Reshaping a nanobody for a Psychromonas DUF2218 protein

Our starting design is a nanobody modelled against a DUF2218 domain-containing protein from Psychromonas.

Target: MHNSKTLIKSEHAGRYLQTLCKHFSRKVPAEWDQQAGKVNFAMGECKLTYLKEANALALYCSADSQDKLSTIQRILEQHVTMLSRRETISMVWSNT

Starting nanobody: QVQLVESGGGLVQAGGSLRLSCTASGRTFDINVWAWFRQAPGKEREFLATVFKYGPPLYYMDSVKGRFTISRDKGKNTVYLQMDSLKPEDTAVYYCTAYGRFGSSEEYWGQGTQVTVSS

Residues are numbered sequentially along each chain, without an antibody numbering scheme. The nanobody's CDR2 lies across target strands bearing K5, L7 and Y60, while CDR1 meets the target's T49 and L51. CDR3 also touches L51 and reaches to the target's E31, W32 and A36. The framework covers the target's helical E53 and A54, with nanobody R45 forming a salt bridge to E53.

All structures and binding effects here come from computation, not experiment. Each mutant is built on the best design so far, called the template, and its mutations are kept only if it improves on that template.

1. Problem: V33, in the nanobody's CDR1, rests against the target's T49 and L51. True or false: V33A is predicted to bind less tightly than the template. Solution: True, and by a wide margin. The model finds no reliable docking arrangement. Alanine is probably too short to cover this patch.

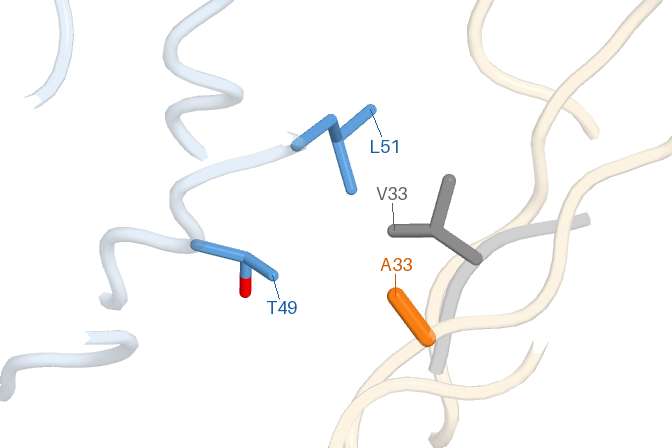
V33A beside target T49 and L51, with the old side chain gray, the new one orange and target residues blue. Throughout, dashed lines are the polar contacts of just the one model drawn; a bond that most other predictions lack is treated as absent in the text.

2. Problem: In CDR2, Y54 grazes the target's K5 and P56 leans on it. Are Y54W and P56G together a good idea or a bad idea? Solution: Good idea; predicted affinity rises, and this becomes the template. W54 lies against target K47 and Y60, G56 only brushes target K5 and T96, and nanobody N32 loses its hydrogen bond to target T49. A broader ring or a more flexible turn could be responsible, but the pair does not tell us which.

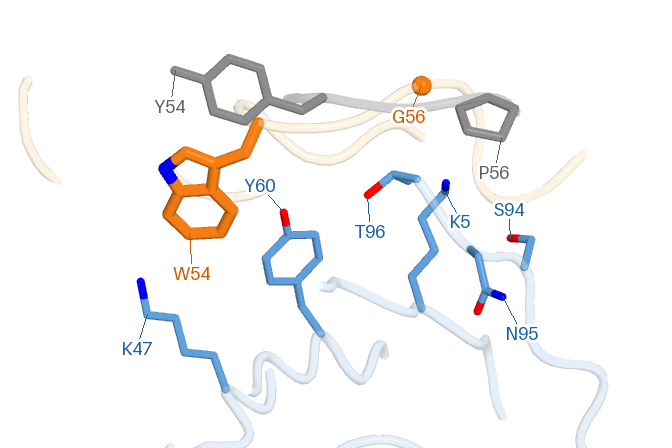
Y54W and P56G near target K5, K47, Y60 and T96.

3. Problem: P57 in CDR2 skims the target's K5, and S105 in CDR3 skims its Q35. Which way do P57D and S105L shift affinity? Solution: Steeply downward in the prediction, with no dependable bound structure. Losing proline's rigidity might hurt, as might putting leucine at a polar edge, but we cannot separate the two.

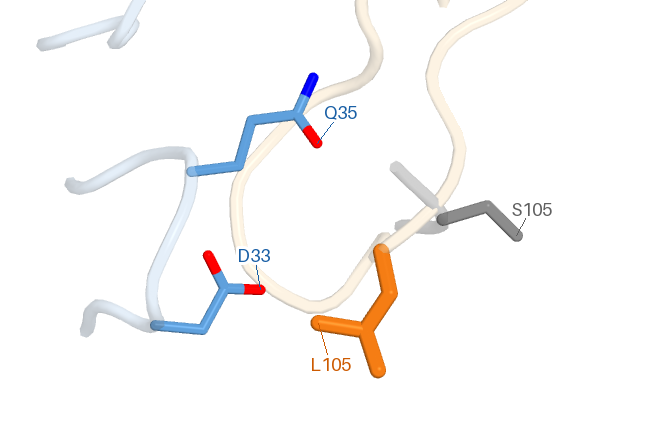
S105L with target D33 and Q35.

4. Problem: In CDR3, Y99 sits on the target's T49 and L51, while G100 lightly touches its A36 and T49. True or false: Y99W with G100N weakens predicted binding. Solution: True, severely. The nanobody no longer settles convincingly on the target. Both replacements are larger, so crowding is plausible, though neither can be singled out.

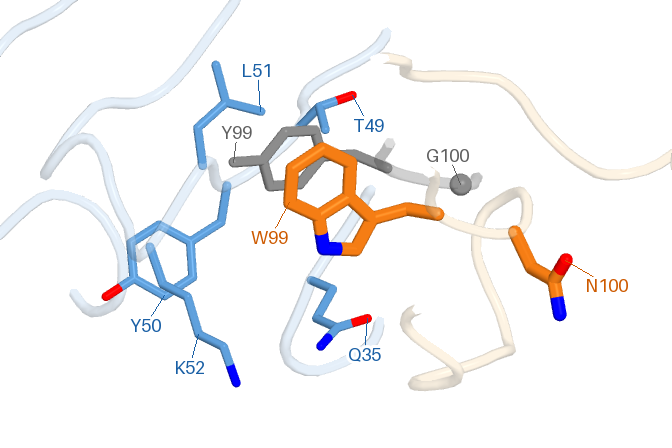
Y99W and G100N near target Q35, T49 and L51.

5. Problem: Back to V33, which contacts the target's T49 and L51. Is V33L a good idea or a bad one? Solution: A good one; modelled affinity rises, and L33 joins the template. It packs against target L51 alone, and nanobody E107 no longer sits close to the like-charged target E53. Leucine's longer reach may make a better hydrophobic fit, and the eased repulsion could help too.

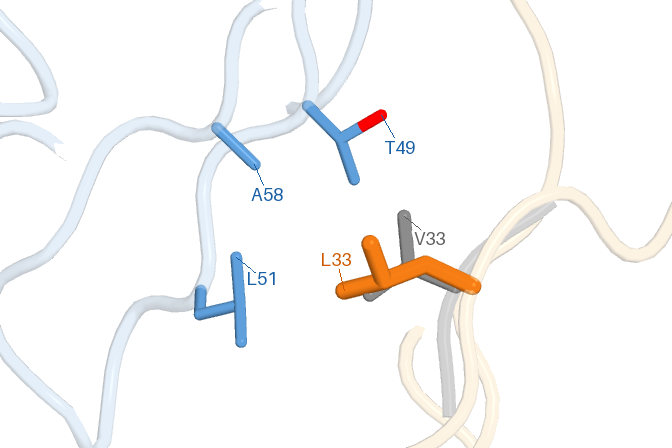
V33L with target T49, L51 and A58.

6. Problem: R101 in CDR3 makes only glancing contact with the target's A36. Predict the direction in which R101L moves affinity. Solution: Upward, by the model, so the template takes L101. The leucine brushes target A36 and K47. Nanobody N32 regains its hydrogen bond to target T49, while nanobody F52 loses contact with target A58 and L59. With so little direct contact, the benefit may come from removing a positive charge near the target's lysine.

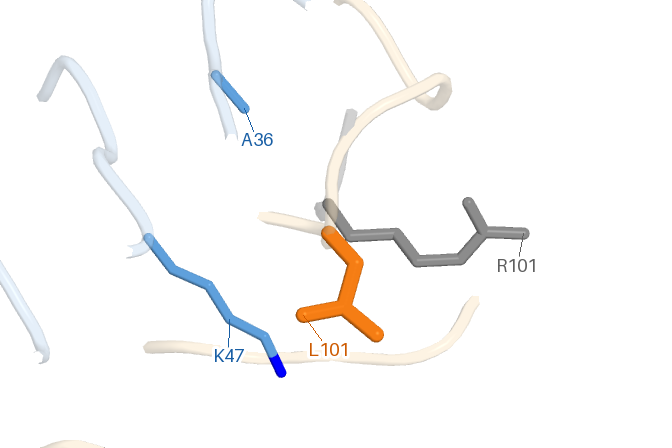
R101L with target A36 and K47.

7. Problem: P57 grazes the target's K5, and Y99 rests on its T49 and L51. True or false: P57I plus Y99F is expected to bind less tightly than the template. Solution: True, far less tightly. I57 still grazes K5, but F99 keeps only L51. Hydrogen bonds vanish between nanobody G55's backbone and target K5, and between nanobody E107 and the backbone of target K52. Either mutation could be unsettling its loop.

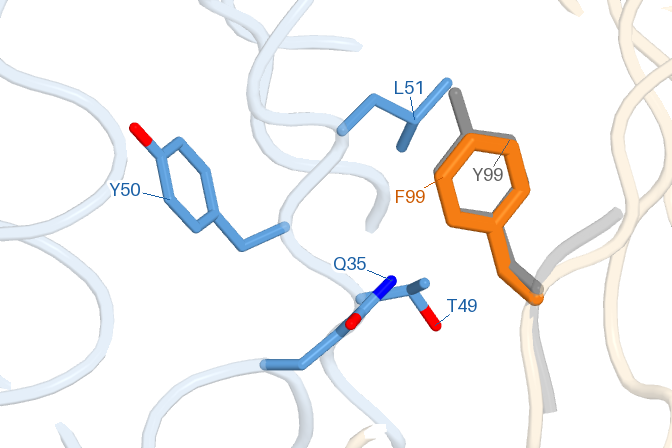
Y99F among target Q35, T49, Y50 and L51.

8. Problem: G56, in CDR2, just reaches the target's K5. Good idea or bad idea: G56S? Solution: Bad idea; computed affinity drops. Serine makes hydrogen bonds to target K5 and T96, yet nanobody G55 loses its backbone bond to K5 and nanobody L58 slips off target A58. The turn may prefer a shape that glycine adopts most easily, so new hydrogen bonds need not bring a net gain.

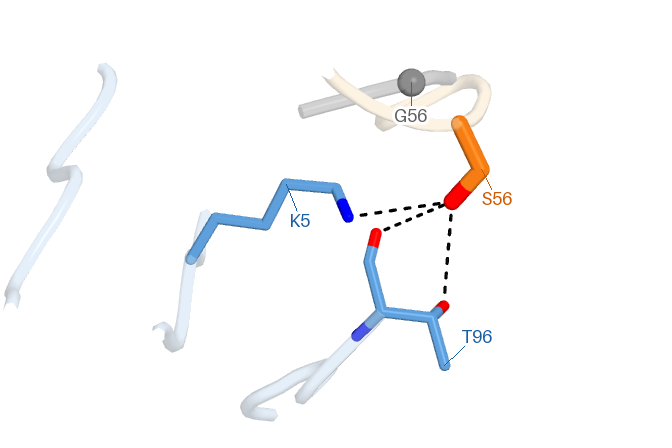
G56S with target K5 and T96.

9. Problem: I31 in CDR1 has no lasting contact with the target. Where does I31N send affinity? Solution: Down, in the prediction. Asparagine makes no steady contact either, but CDR3 loses two hydrogen bonds, from G103's backbone to target D33 and from E107 to the backbone of target K52. Direct contacts do not explain this; isoleucine may help support the loops.

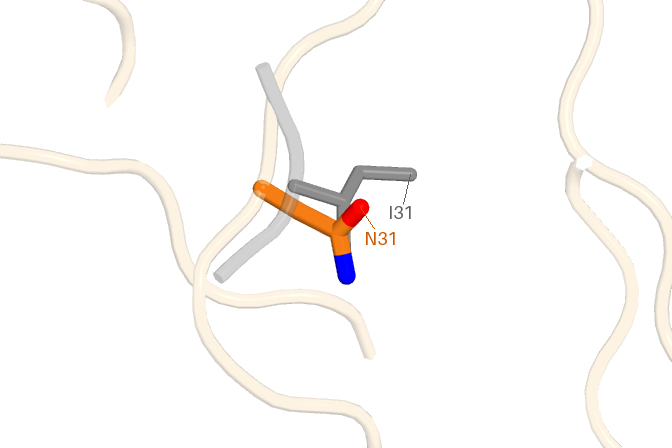
I31N, with no target residue close enough to draw.

10. Problem: Y99 covers the target's T49 and L51, and F102, also in CDR3, nestles among its E31, W32, D33 and A36. True or false: Y99F with F102Y lowers modelled affinity. Solution: True, sharply. Both rings keep their partners, and Y102 adds target G37. However, the same two CDR3 hydrogen bonds disappear, along with nanobody L58's contact with target A58. This pair alone cannot show which mutation is costly.

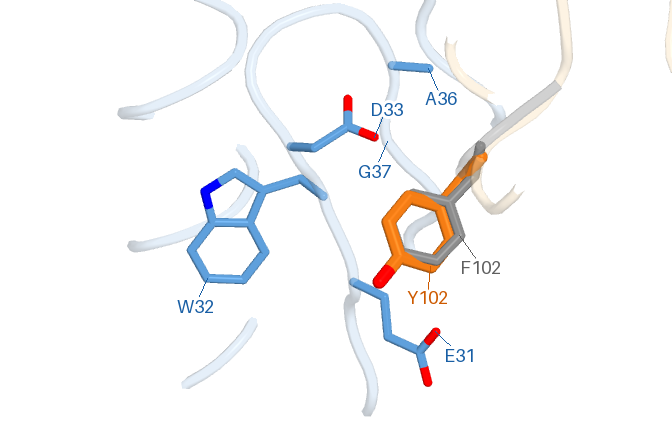
F102Y among target E31, W32, D33, A36 and G37.

11. Problem: Now take F102Y alone, in the ring that meets the target's E31, W32, D33 and A36. Good idea or bad? Solution: Neither, really. Predicted binding holds about steady, and the template keeps F102. Tyrosine again adds target G37, while nanobody E107 loses its bond to target K52. The site seems to tolerate a hydroxyl, and that bond looks dispensable.

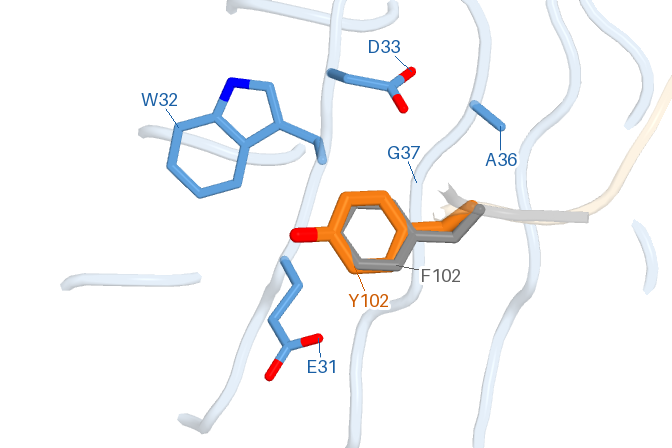
F102Y with target E31, W32, D33, A36 and G37.

12. Problem: Y99 lies on the target's T49 and L51. Predict how Y99F, by itself, shifts affinity. Solution: Far downward, the model says. Phenylalanine retains both contacts, while nanobody F102 shifts off target W32 and picks up target G37 and K38. Only a hydroxyl is gone, so it may help position CDR3, although the contacts reveal no partner for it. This mutation could account for the losses in mutants 7 and 10.

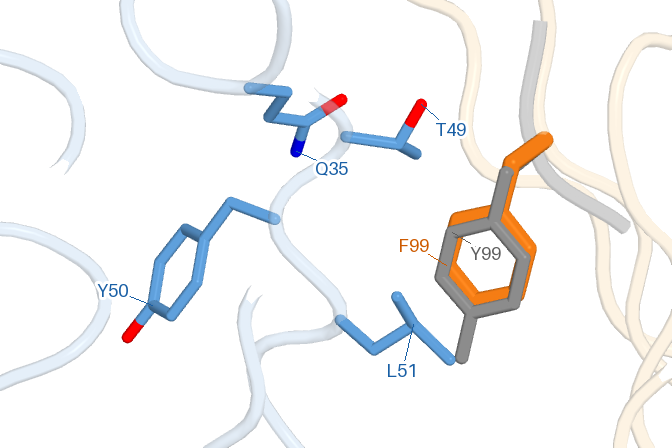
Y99F with target Q35, T49, Y50 and L51.

13. Problem: In the current template, CDR2's W54 only brushes the target's Y60. True or false: W54D is predicted to bind less tightly. Solution: False; computed binding is roughly equal, and W54 stays. Aspartate brushes Y60 too. The large ring apparently contributes little here, which hints, without proving it, that P56G mattered more in mutant 2.

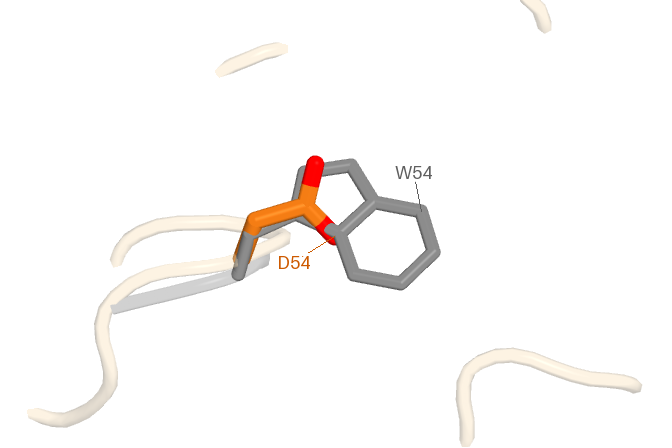
W54D, with no target residue near enough to show.

14. Problem: G56 skims the target's K5, and G100 skims its Q35 and A36. Is G56S with G100I a good idea or a bad one? Solution: A bad one; expected affinity falls heavily. S56 bonds to K5, and nanobody G55's backbone bond is again lost. I100 makes the same light contacts as glycine, while nanobody F102 gains target G37 and K38, and S105 gains target Q34. The drop exceeds that of G56S alone, suggesting that isoleucine distorts CDR3.

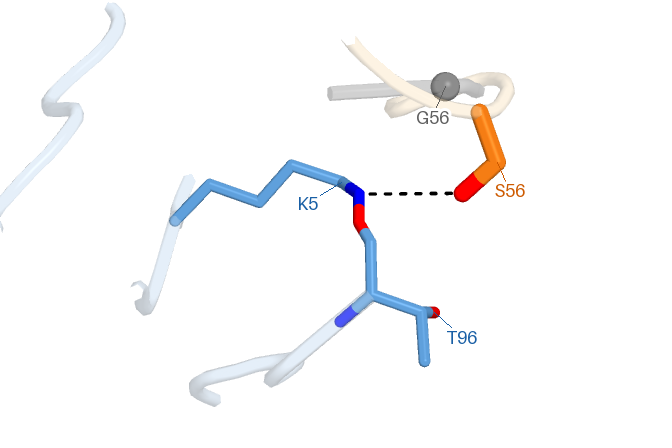
G56S beside target K5 and T96.

15. Problem: L58 in CDR2 spans the target's K5, T6, L7 and A58. Which way does L58R move affinity? Solution: Strongly downward in the model, which yields no trustworthy complex. Arginine probably disrupts a snug hydrophobic contact while bringing positive charge next to K5.

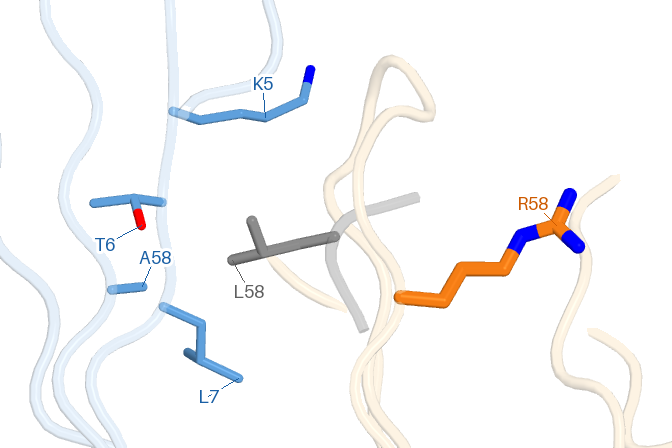
L58R with target K5, T6, L7 and A58.

16. Problem: L33 in CDR1 presses on the target's L51. True or false: L33A has lower predicted affinity than the template. Solution: True, much lower. Alanine holds no steady contact, and nanobody Y99 loses target T49. New contacts elsewhere, including nanobody T50 against L51, fail to compensate. The order of leucine, then valine, then alanine suggests that this position needs hydrophobic bulk.

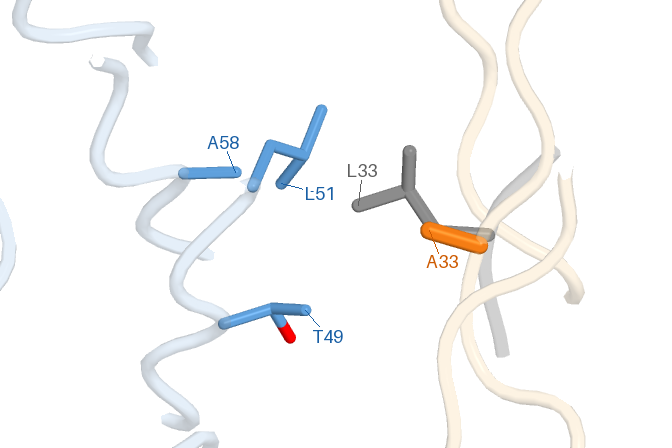
L33A with target T49, L51 and A58.

The best design overall is mutant 6, carrying V33L, Y54W, P56G and R101L. It has a confidently modelled interface and is predicted to bind far better than the starting nanobody.

Final nanobody: QVQLVESGGGLVQAGGSLRLSCTASGRTFDINLWAWFRQAPGKEREFLATVFKWGGPLYYMDSVKGRFTISRDKGKNTVYLQMDSLKPEDTAVYYCTAYGLFGSSEEYWGQGTQVTVSS

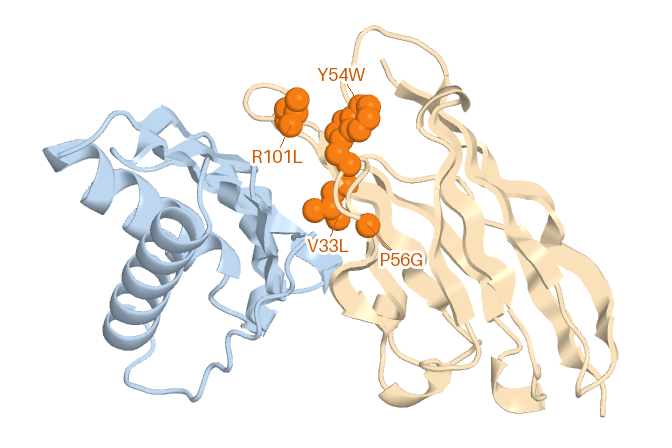
The final complex, with the target pale blue, the nanobody pale orange and side chains that differ from the start as orange spheres.

So what does this target want? The predictions favor hydrophobic cover for its L51 and L7, supplied by leucines at nanobody positions 33 and 58 and by tyrosine, hydroxyl included, at 99. Position 102 accepts phenylalanine or tyrosine against the target's E31, W32, D33 and A36. Glycine is preferred to serine at 56, leucine to arginine at 101, and isoleucine to asparagine at 31, while 54 tolerates very different side chains.

The final model also uses nanobody F37, F47, F52, Y59 and W109 for packing, an R45 salt bridge to target E53, and hydrogen bonds to target K5, K9, D33, Q35 and T49, though these are not tested directly. The predictions argue against alanine at 33, arginine at 58 and phenylalanine at 99. They also urge caution in replacing P57 or enlarging G100, changes seen only in pairs that fare poorly.